Scientist: The target is a TetR-like C-terminal domain-containing protein from Enterobacterales.

Target sequence: MKGPDFSGAASLEEELTHRMTYLFHVWRDTPAGKVFTGLLIEMQSTPEAIERFRTEALIPRRIESTEIFERAKIRGEIDLETKISALLDLLYGWSWYRLLTGNLACDDDFNSTIRLIARAGRGD

Starting minibinder: SEAELKKLIKEVMDLLLPLYRKAQATDSKAIKKKFKDLNSIFAGFIKSGDATYDQYKDLYNKVRA

This is the structural model for those sequences.
Amino acid sequence: MKGPDFSGAASLEEELTHRMTYLFHVWRDTPAGKVFTGLLIEMQSTPEAIERFRTEALIPRRIESTEIFERAKIRGEIDLETKISALLDLLYGWSWYRLLTGNLACDDDFNSTIRLIARAGRGD
Amino acid sequence: SEAELKKLIKEVMDLLLPLYRKAQATDSKAIKKKFKDLNSIFAGFIKSGDATYDQYKDLYNKVRA
Repeated sequence: MKGPDFSGAASLEEELTHRMTYLFHVWRDTPAGKVFTGLLIEMQSTPEAIERFRTEALIPRRIESTEIFERAKIRGEIDLETKISALLDLLYGWSWYRLLTGNLACDDDFNSTIRLIARAGRGD
Repeated sequence: SEAELKKLIKEVMDLLLPLYRKAQATDSKAIKKKFKDLNSIFAGFIKSGDATYDQYKDLYNKVRA
């Protein structure tokens, strides 16, 4: 899954909107949402299952998204000292909430949440 | 041209990204300062929207050095 082309200085809000719109469509319109929900539930069964989820599913997805926020730092959209891990927690925690509660609409509330996350790291 | 400017902006960002990562990974105050000074110029250009091709080209050359 790829975000928008970084050329032309696309904004953080634009990059996140493109990425999360695509993800919500995939979760909603293919088996991937049900499969991922199953993974989230199953990982609670043992410490080994949690660790496997972390290493095989969570960490790779966070690596993919880290560059989006790094580019935002370089563009000056978020503060250089902002913890990217915190922004990733907000982004993925929110997306999992939406998945688990059956609300994958890309509506005004979706857009407002992405704008809030995009602005959360501003230093001014 | 607008296309040439957008390409140059991308090239500057492509140079700054590894420098950012190097600055994050090191204890060197000199490397951290080099990144912050150069990136502050780039971020200022982006914020203003007024920077010219020649200004971005000058920054490109400074980041490469």

Colleague: The structures and outcomes here all come from computational predictions of the interface, not from measurements.

Scientist: The first mutant is Lys10Ser + Phe42Trp. The binder's Lys10 rests on the target's Phe6, and its Phe42 on the target's Ile74. Does this make it a weaker binder?

Colleague: Yes, it's predicted to be far weaker, with no reliable bound arrangement. Tryptophan may be too bulky beside Ile74, but either replacement could be responsible.

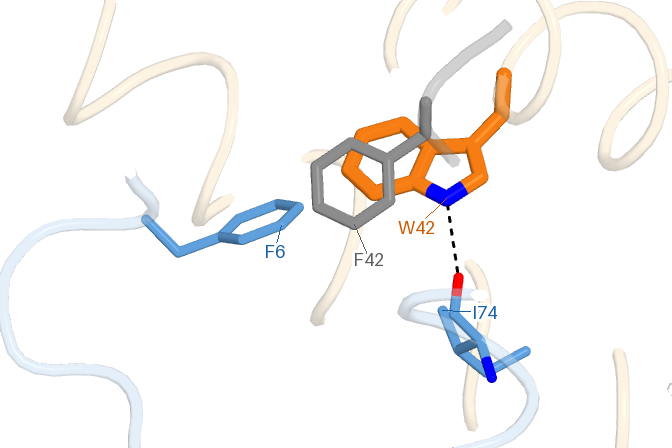
Phe42Trp with target Phe6 and Ile74, showing the old side chain in gray, the new one in orange and target residues in blue. These views use one predicted model apiece and draw its polar contacts as dashes; the description keeps to bonds found in a majority of the models.

Scientist: Leu17, in the binder's first helix, lies against the target's Glu67, Glu70 and Ile74. Is Leu17Phe worse at binding than the starting design?

Colleague: Yes, it's predicted to be worse. The ring trades Glu67 for the target's Arg71, and the binder's Tyr20 loses its hydrogen bond to the target's Lys73. Leucine's shape probably lets the helices sit together better.

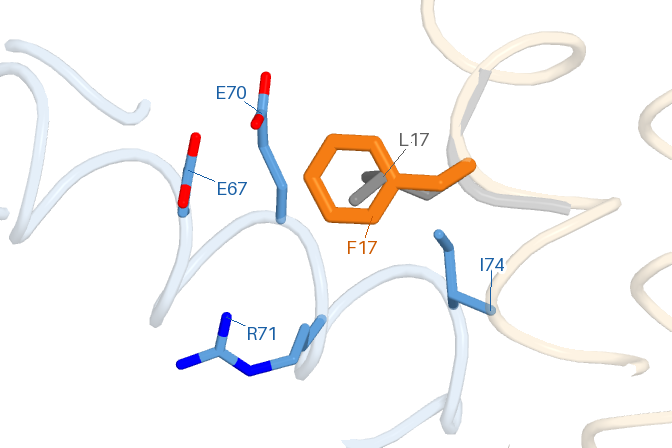
Leu17Phe with target Glu67, Glu70, Arg71 and Ile74.

Scientist: Lys10 meets the target's Phe6, while Lys36 grazes its Leu80 and Glu81. After Lys10Arg + Lys36Arg, how does binding compare?

Colleague: It's predicted to be comparable. Arg10 only brushes the target's Asp5, and Arg36 keeps the same faint contacts. Both retain their charge, and neither seems to contribute much.

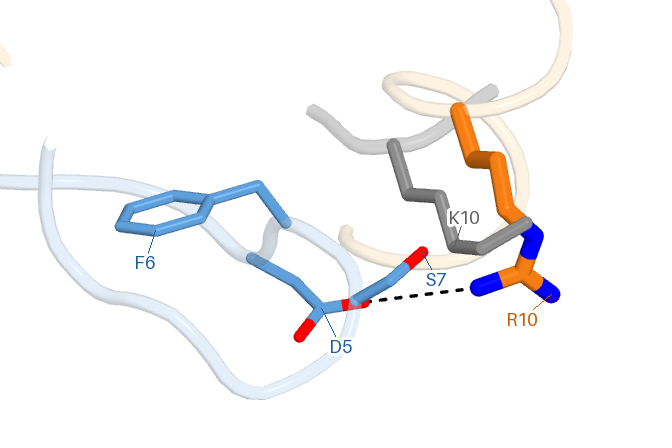
Lys10Arg with target Asp5, Phe6 and Ser7.

Scientist: Ile46, in the second helix, just reaches the target's Arg75. Would Ile46Met hurt how the binder sticks?

Colleague: No real effect is expected. Methionine settles against the target's Gly8 and Arg75, but the added contact brings no clear gain, so the starting design remains the best.

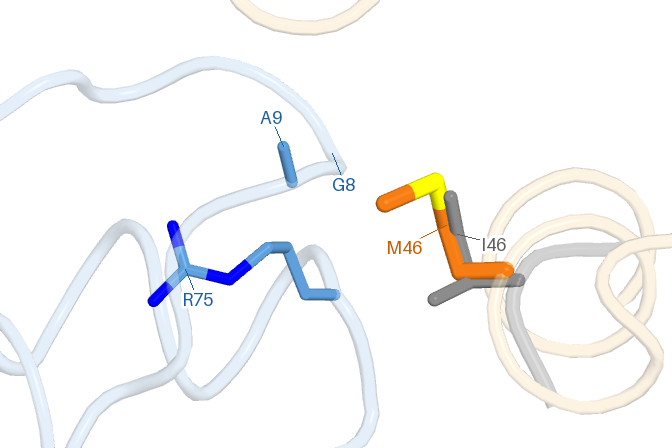
Ile46Met with target Gly8, Ala9 and Arg75.

Scientist: Asn39 sits against the target's Ile74, and Ala43 skims its Ile74, Arg75 and Gly76. Does Asn39Ser + Ala43Val weaken binding?

Colleague: Yes, in the prediction it does. Val43 rests on Gly76, while Ser39 has no lasting contact with the target. Serine may be too short, though valine could share the blame.

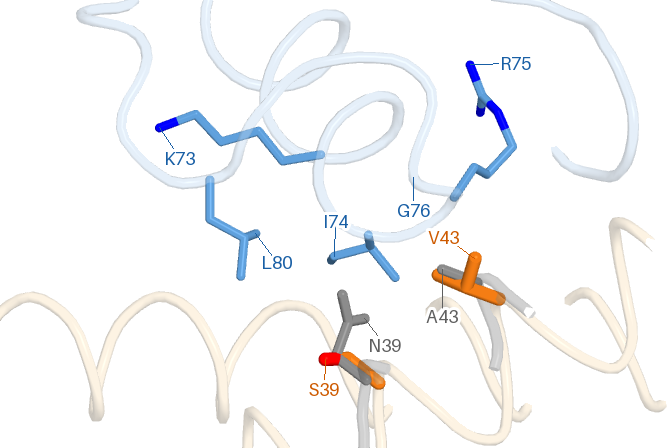
Asn39Ser + Ala43Val with target Lys73, Ile74, Arg75, Gly76 and Leu80.

Scientist: Take Leu17Asp + Ala43Pro, changing the leucine on the target's Glu67, Glu70 and Ile74 and the alanine near its Gly76. Is this mutant worse than the best design so far?

Colleague: Yes, far worse by prediction, and no convincing complex emerges. Aspartate would put a negative charge beside the glutamates, and proline tends to break helices. Either might be enough.

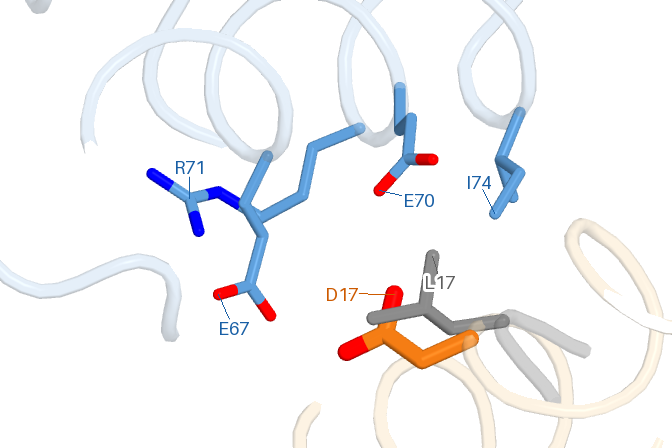
Leu17Asp, overlaid on the earlier design's pose, with target Glu67, Glu70, Arg71 and Ile74.

Scientist: Ile9 has no regular contact with the target, and Ala43 lightly touches its Ile74, Arg75 and Gly76. How does binding compare after Ile9Thr + Ala43Lys?

Colleague: It's predicted to be better, making this the best design so far, and both replacements carry forward. Thr9 makes no steady contact either, while Lys43 lies against Arg75 and Gly76, where a target helix ends. Lysine's long, flexible chain may suit that spot, but its effect isn't separated from threonine's.

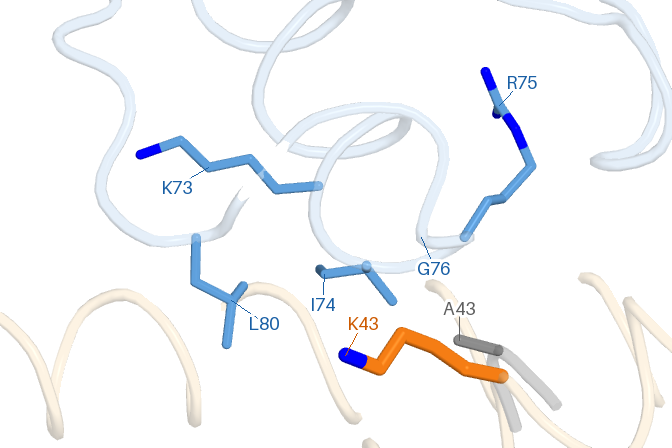
Ala43Lys with target Lys73, Ile74, Arg75, Gly76 and Leu80.

Scientist: On that new design, would Phe42Arg hurt? It replaces the ring resting on the target's Ile74.

Colleague: Yes, it's predicted to hurt badly, leaving no dependable binding pose. Arginine probably makes a poor cover for hydrophobic Ile74, and it would bring positive charge near the target's Arg75.

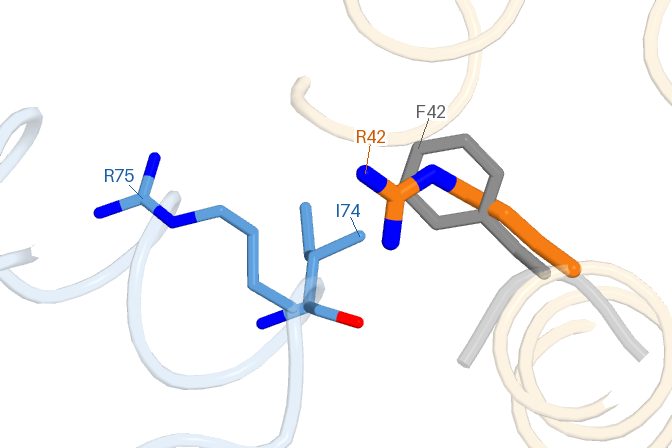
Phe42Arg with target Ile74 and Arg75.

Scientist: The binder's Arg21 forms salt bridges with the target's Glu67 and Glu70, and Lys43 lies on its Arg75 and Gly76. Does Arg21Asn + Lys43Val make a weaker binder?

Colleague: Yes, a much weaker one in the model. Asn21 only grazes Glu70, and Val43 keeps Gly76 but loses Arg75. Short, neutral asparagine can't form those salt bridges, which plausibly matters, though both replacements remove contacts.

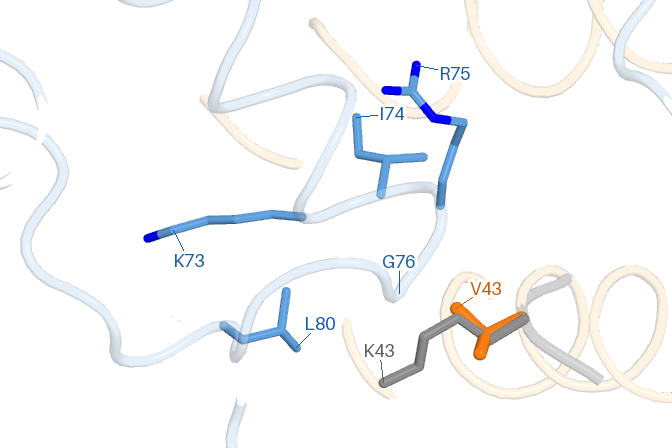
Lys43Val with target Lys73, Ile74, Arg75, Gly76 and Leu80.

Scientist: Leu17 covers the target's Glu67, Glu70 and Ile74, and Ile46 brushes its Arg75. Is Leu17Lys + Ile46Ala worse than the best design so far?

Colleague: Yes, predicted binding is far worse. Lys17 still touches Ile74, but rather than pairing with the glutamates, it ends up near the target's positive Arg71. Ala46 loses steady contact. Repulsion and lost packing may both contribute.

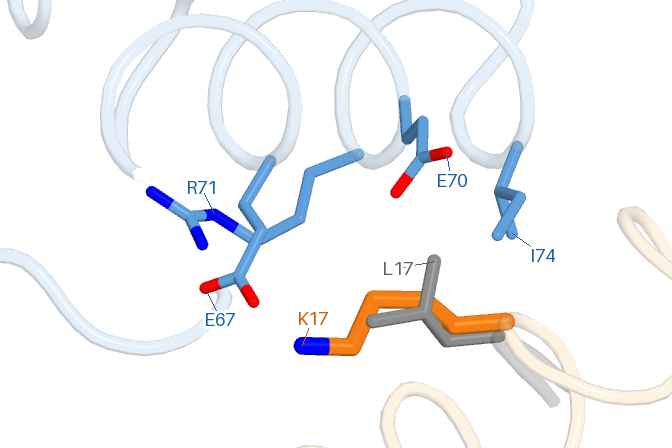
Leu17Lys with target Glu67, Glu70, Arg71 and Ile74.

Scientist: Met13, in the first helix, nestles against the target's Arg71, Ile74 and Arg75. How does the binder compare after Met13Glu?

Colleague: It's predicted to bind better, so this becomes the best design so far. Glu13 gives up Ile74 but lies along both arginines and forms salt bridges with them, which likely explains the gain. The binder's Asp14 now pairs with Arg71 too, and its Phe35 reaches Ile74. Its Lys10 comes close to Arg71, a like charge, without cancelling the benefit.

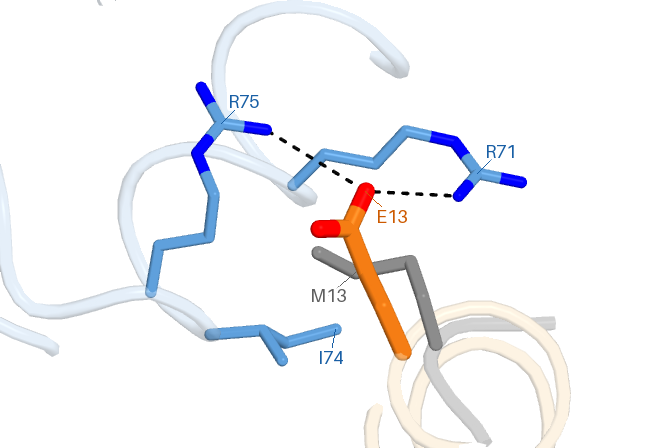
Met13Glu with target Arg71, Ile74 and Arg75.

Scientist: With Glu13 bridging those arginines and Leu16 resting on the target's Ile74, would Glu13Phe + Leu16Asn hurt?

Colleague: Yes, a large loss is expected, and the model finds no trustworthy placement. Phenylalanine can't form salt bridges, and asparagine puts a polar group where leucine covered Ile74. Both are plausible causes.

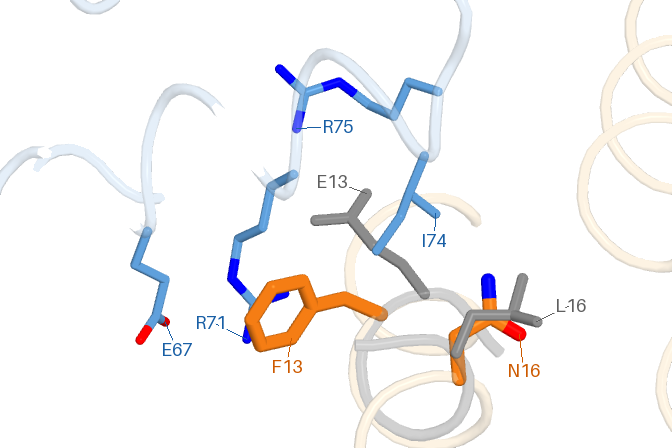
Glu13Phe + Leu16Asn, overlaid on the earlier design's pose, with target Glu67, Arg71, Ile74 and Arg75.

Scientist: In the second helix, Phe35 contacts the target's Ile74 and Leu80, and Lys43 its Arg75 and Gly76. Does Phe35Arg + Lys43Trp weaken the binder?

Colleague: Yes, predicted binding falls sharply, with no credible docked structure. Arginine would bring charge to a hydrophobic patch, and tryptophan may crowd the end of the target helix. This pair can't tell us which matters.

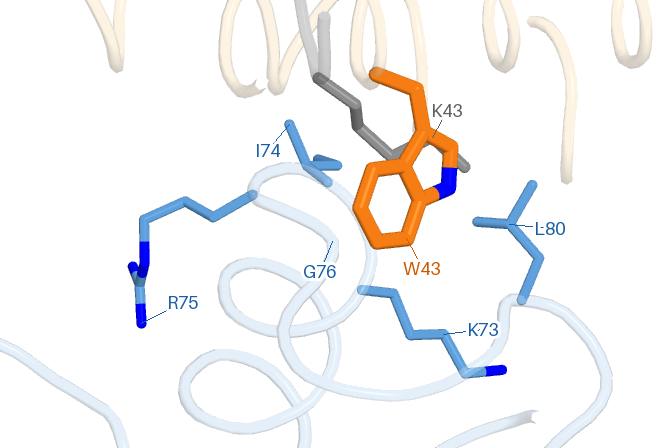
Lys43Trp, overlaid on the earlier design's pose, with target Lys73, Ile74, Arg75, Gly76 and Leu80.

Scientist: Consider Glu13Lys + Leu16Phe, again changing the partner of the target's Arg71 and Arg75 and the leucine on its Ile74. Is it worse than the best design so far?

Colleague: Yes, the prediction is far worse. Lys13 only skims the target's Phe6 and Arg71, while Phe16 stays on Ile74. The binder's Phe35 loses Ile74, and its Phe42 loses a contact with Arg75. Reversing the charge beside the arginines is the likelier cause, though the larger ring may contribute.

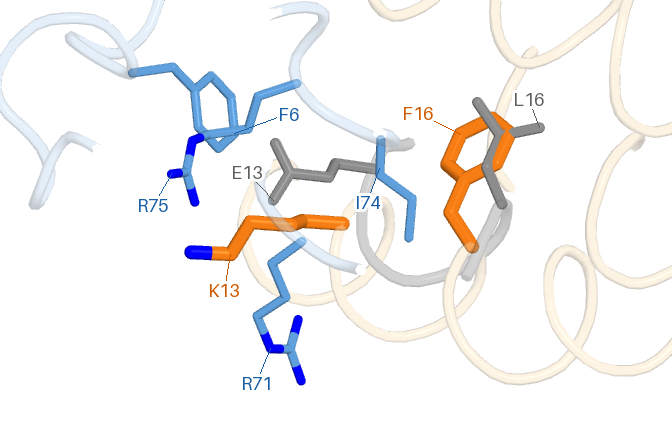
Glu13Lys + Leu16Phe with target Phe6, Arg71, Ile74 and Arg75.

Scientist: Glu13Ile alone changes that same partner of the target's Arg71 and Arg75. How does binding compare?

Colleague: It's predicted to be worse. Ile13 touches Arg71, Ile74 and Arg75, as methionine did, but forms no salt bridges. The binder's Asp14 also loses its bridge to Arg71, and its Tyr20 loses contact with Ile74. Packing at position 13 apparently can't substitute for charge pairing.

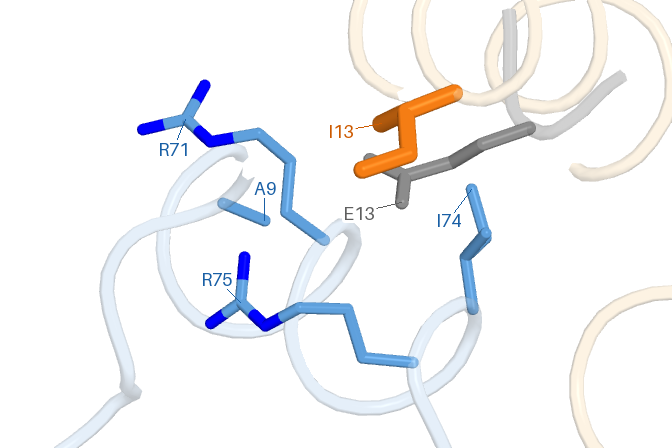
Glu13Ile with target Ala9, Arg71, Ile74 and Arg75.

Scientist: Would Lys43Trp on its own hurt, replacing the lysine along the target's Arg75 and Gly76?

Colleague: Yes, it's predicted to hurt severely, with no well-defined complex. The broad, rigid ring probably fits poorly where slender lysine does. This replacement could by itself account for the result with Phe35Arg, so that arginine's effect remains unknown.

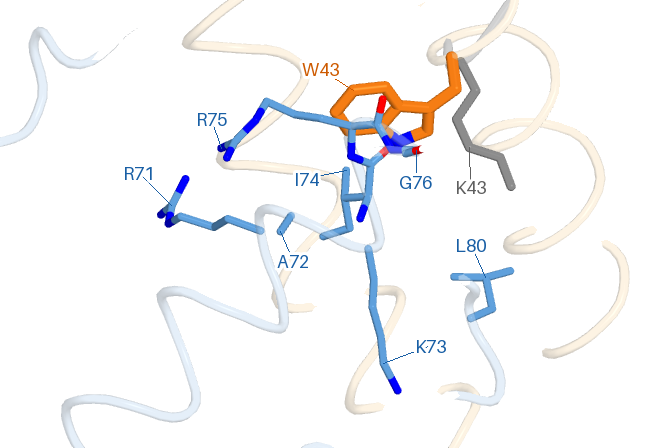
Lys43Trp, overlaid on the earlier design's pose, with target Arg71, Ala72, Lys73, Ile74, Arg75, Gly76 and Leu80.

Scientist: Glu13 pairs with the target's Arg71 and Arg75, and Leu17 lies on its Glu67, Glu70 and Ile74. Does Glu13Asp + Leu17Arg make a weaker binder?

Colleague: Yes, far weaker in the prediction, and its position on the target is uncertain. Aspartate keeps the charge but has less reach, while Arg17 might repel Arg71, as Lys17 seemed to. Aspartate can't be judged separately here.

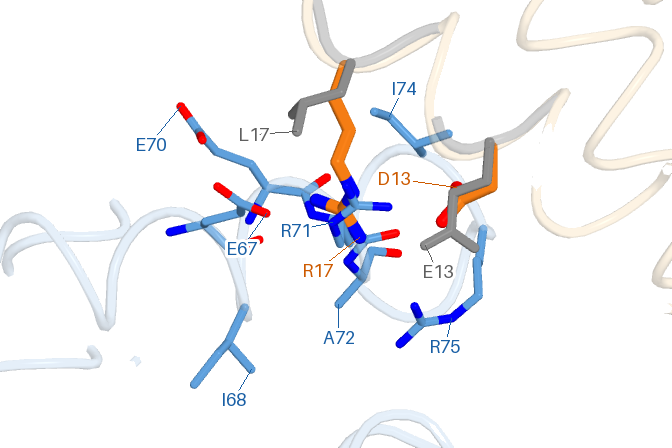
Glu13Asp + Leu17Arg, overlaid on the earlier design's pose, with target Glu67, Ile68, Glu70, Arg71, Ala72, Ile74 and Arg75.

Scientist: Which design is best overall?

Colleague: The one carrying Ile9Thr + Met13Glu + Ala43Lys. It's predicted to bind far better than the starting design, with a confidently modelled interface.

Final sequence: SEAELKKLTKEVEDLLLPLYRKAQATDSKAIKKKFKDLNSIFKGFIKSGDATYDQYKDLYNKVRA

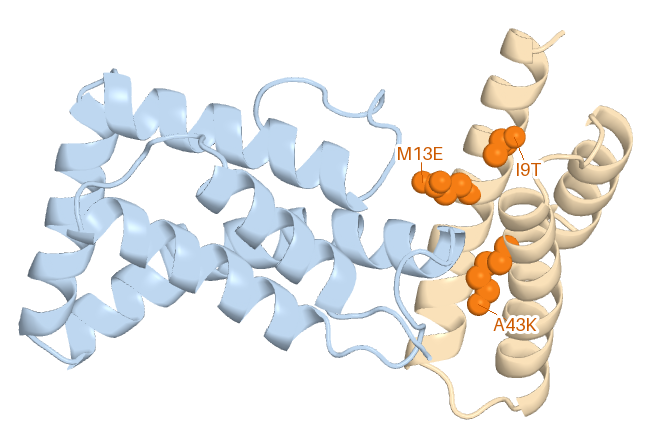
The final complex, with the target pale blue, the binder pale orange and the side chains that differ from the start as orange spheres.

Scientist: So what does this target want from a binder?

Colleague: The predictions favor a hydrophobic cover for the target's Ile74, flanked by complementary charges. The binder's Leu16, Leu17, Tyr20, Phe35 and Phe42 supply the cover. Tyr20 also hydrogen-bonds to the target's Lys73, and Asn39 to the backbone of Ile74.

For charge pairing, they favor glutamate at binder position 13, supported by Asp14, facing the target's arginines, and Arg21 facing its Glu67 and Glu70. Flexible lysine appears to suit position 43, though it arrived together with Thr9. Positions 10, 36 and 46 tolerate conservative replacements.

They argue against phenylalanine at 17, arginine at 42, tryptophan at 43 and trading Glu13 for a hydrophobic residue. Any charge at 17, positive charge at 13, proline at 43 and shorter side chains at 21 or 39 also look risky, although that evidence comes only from paired replacements.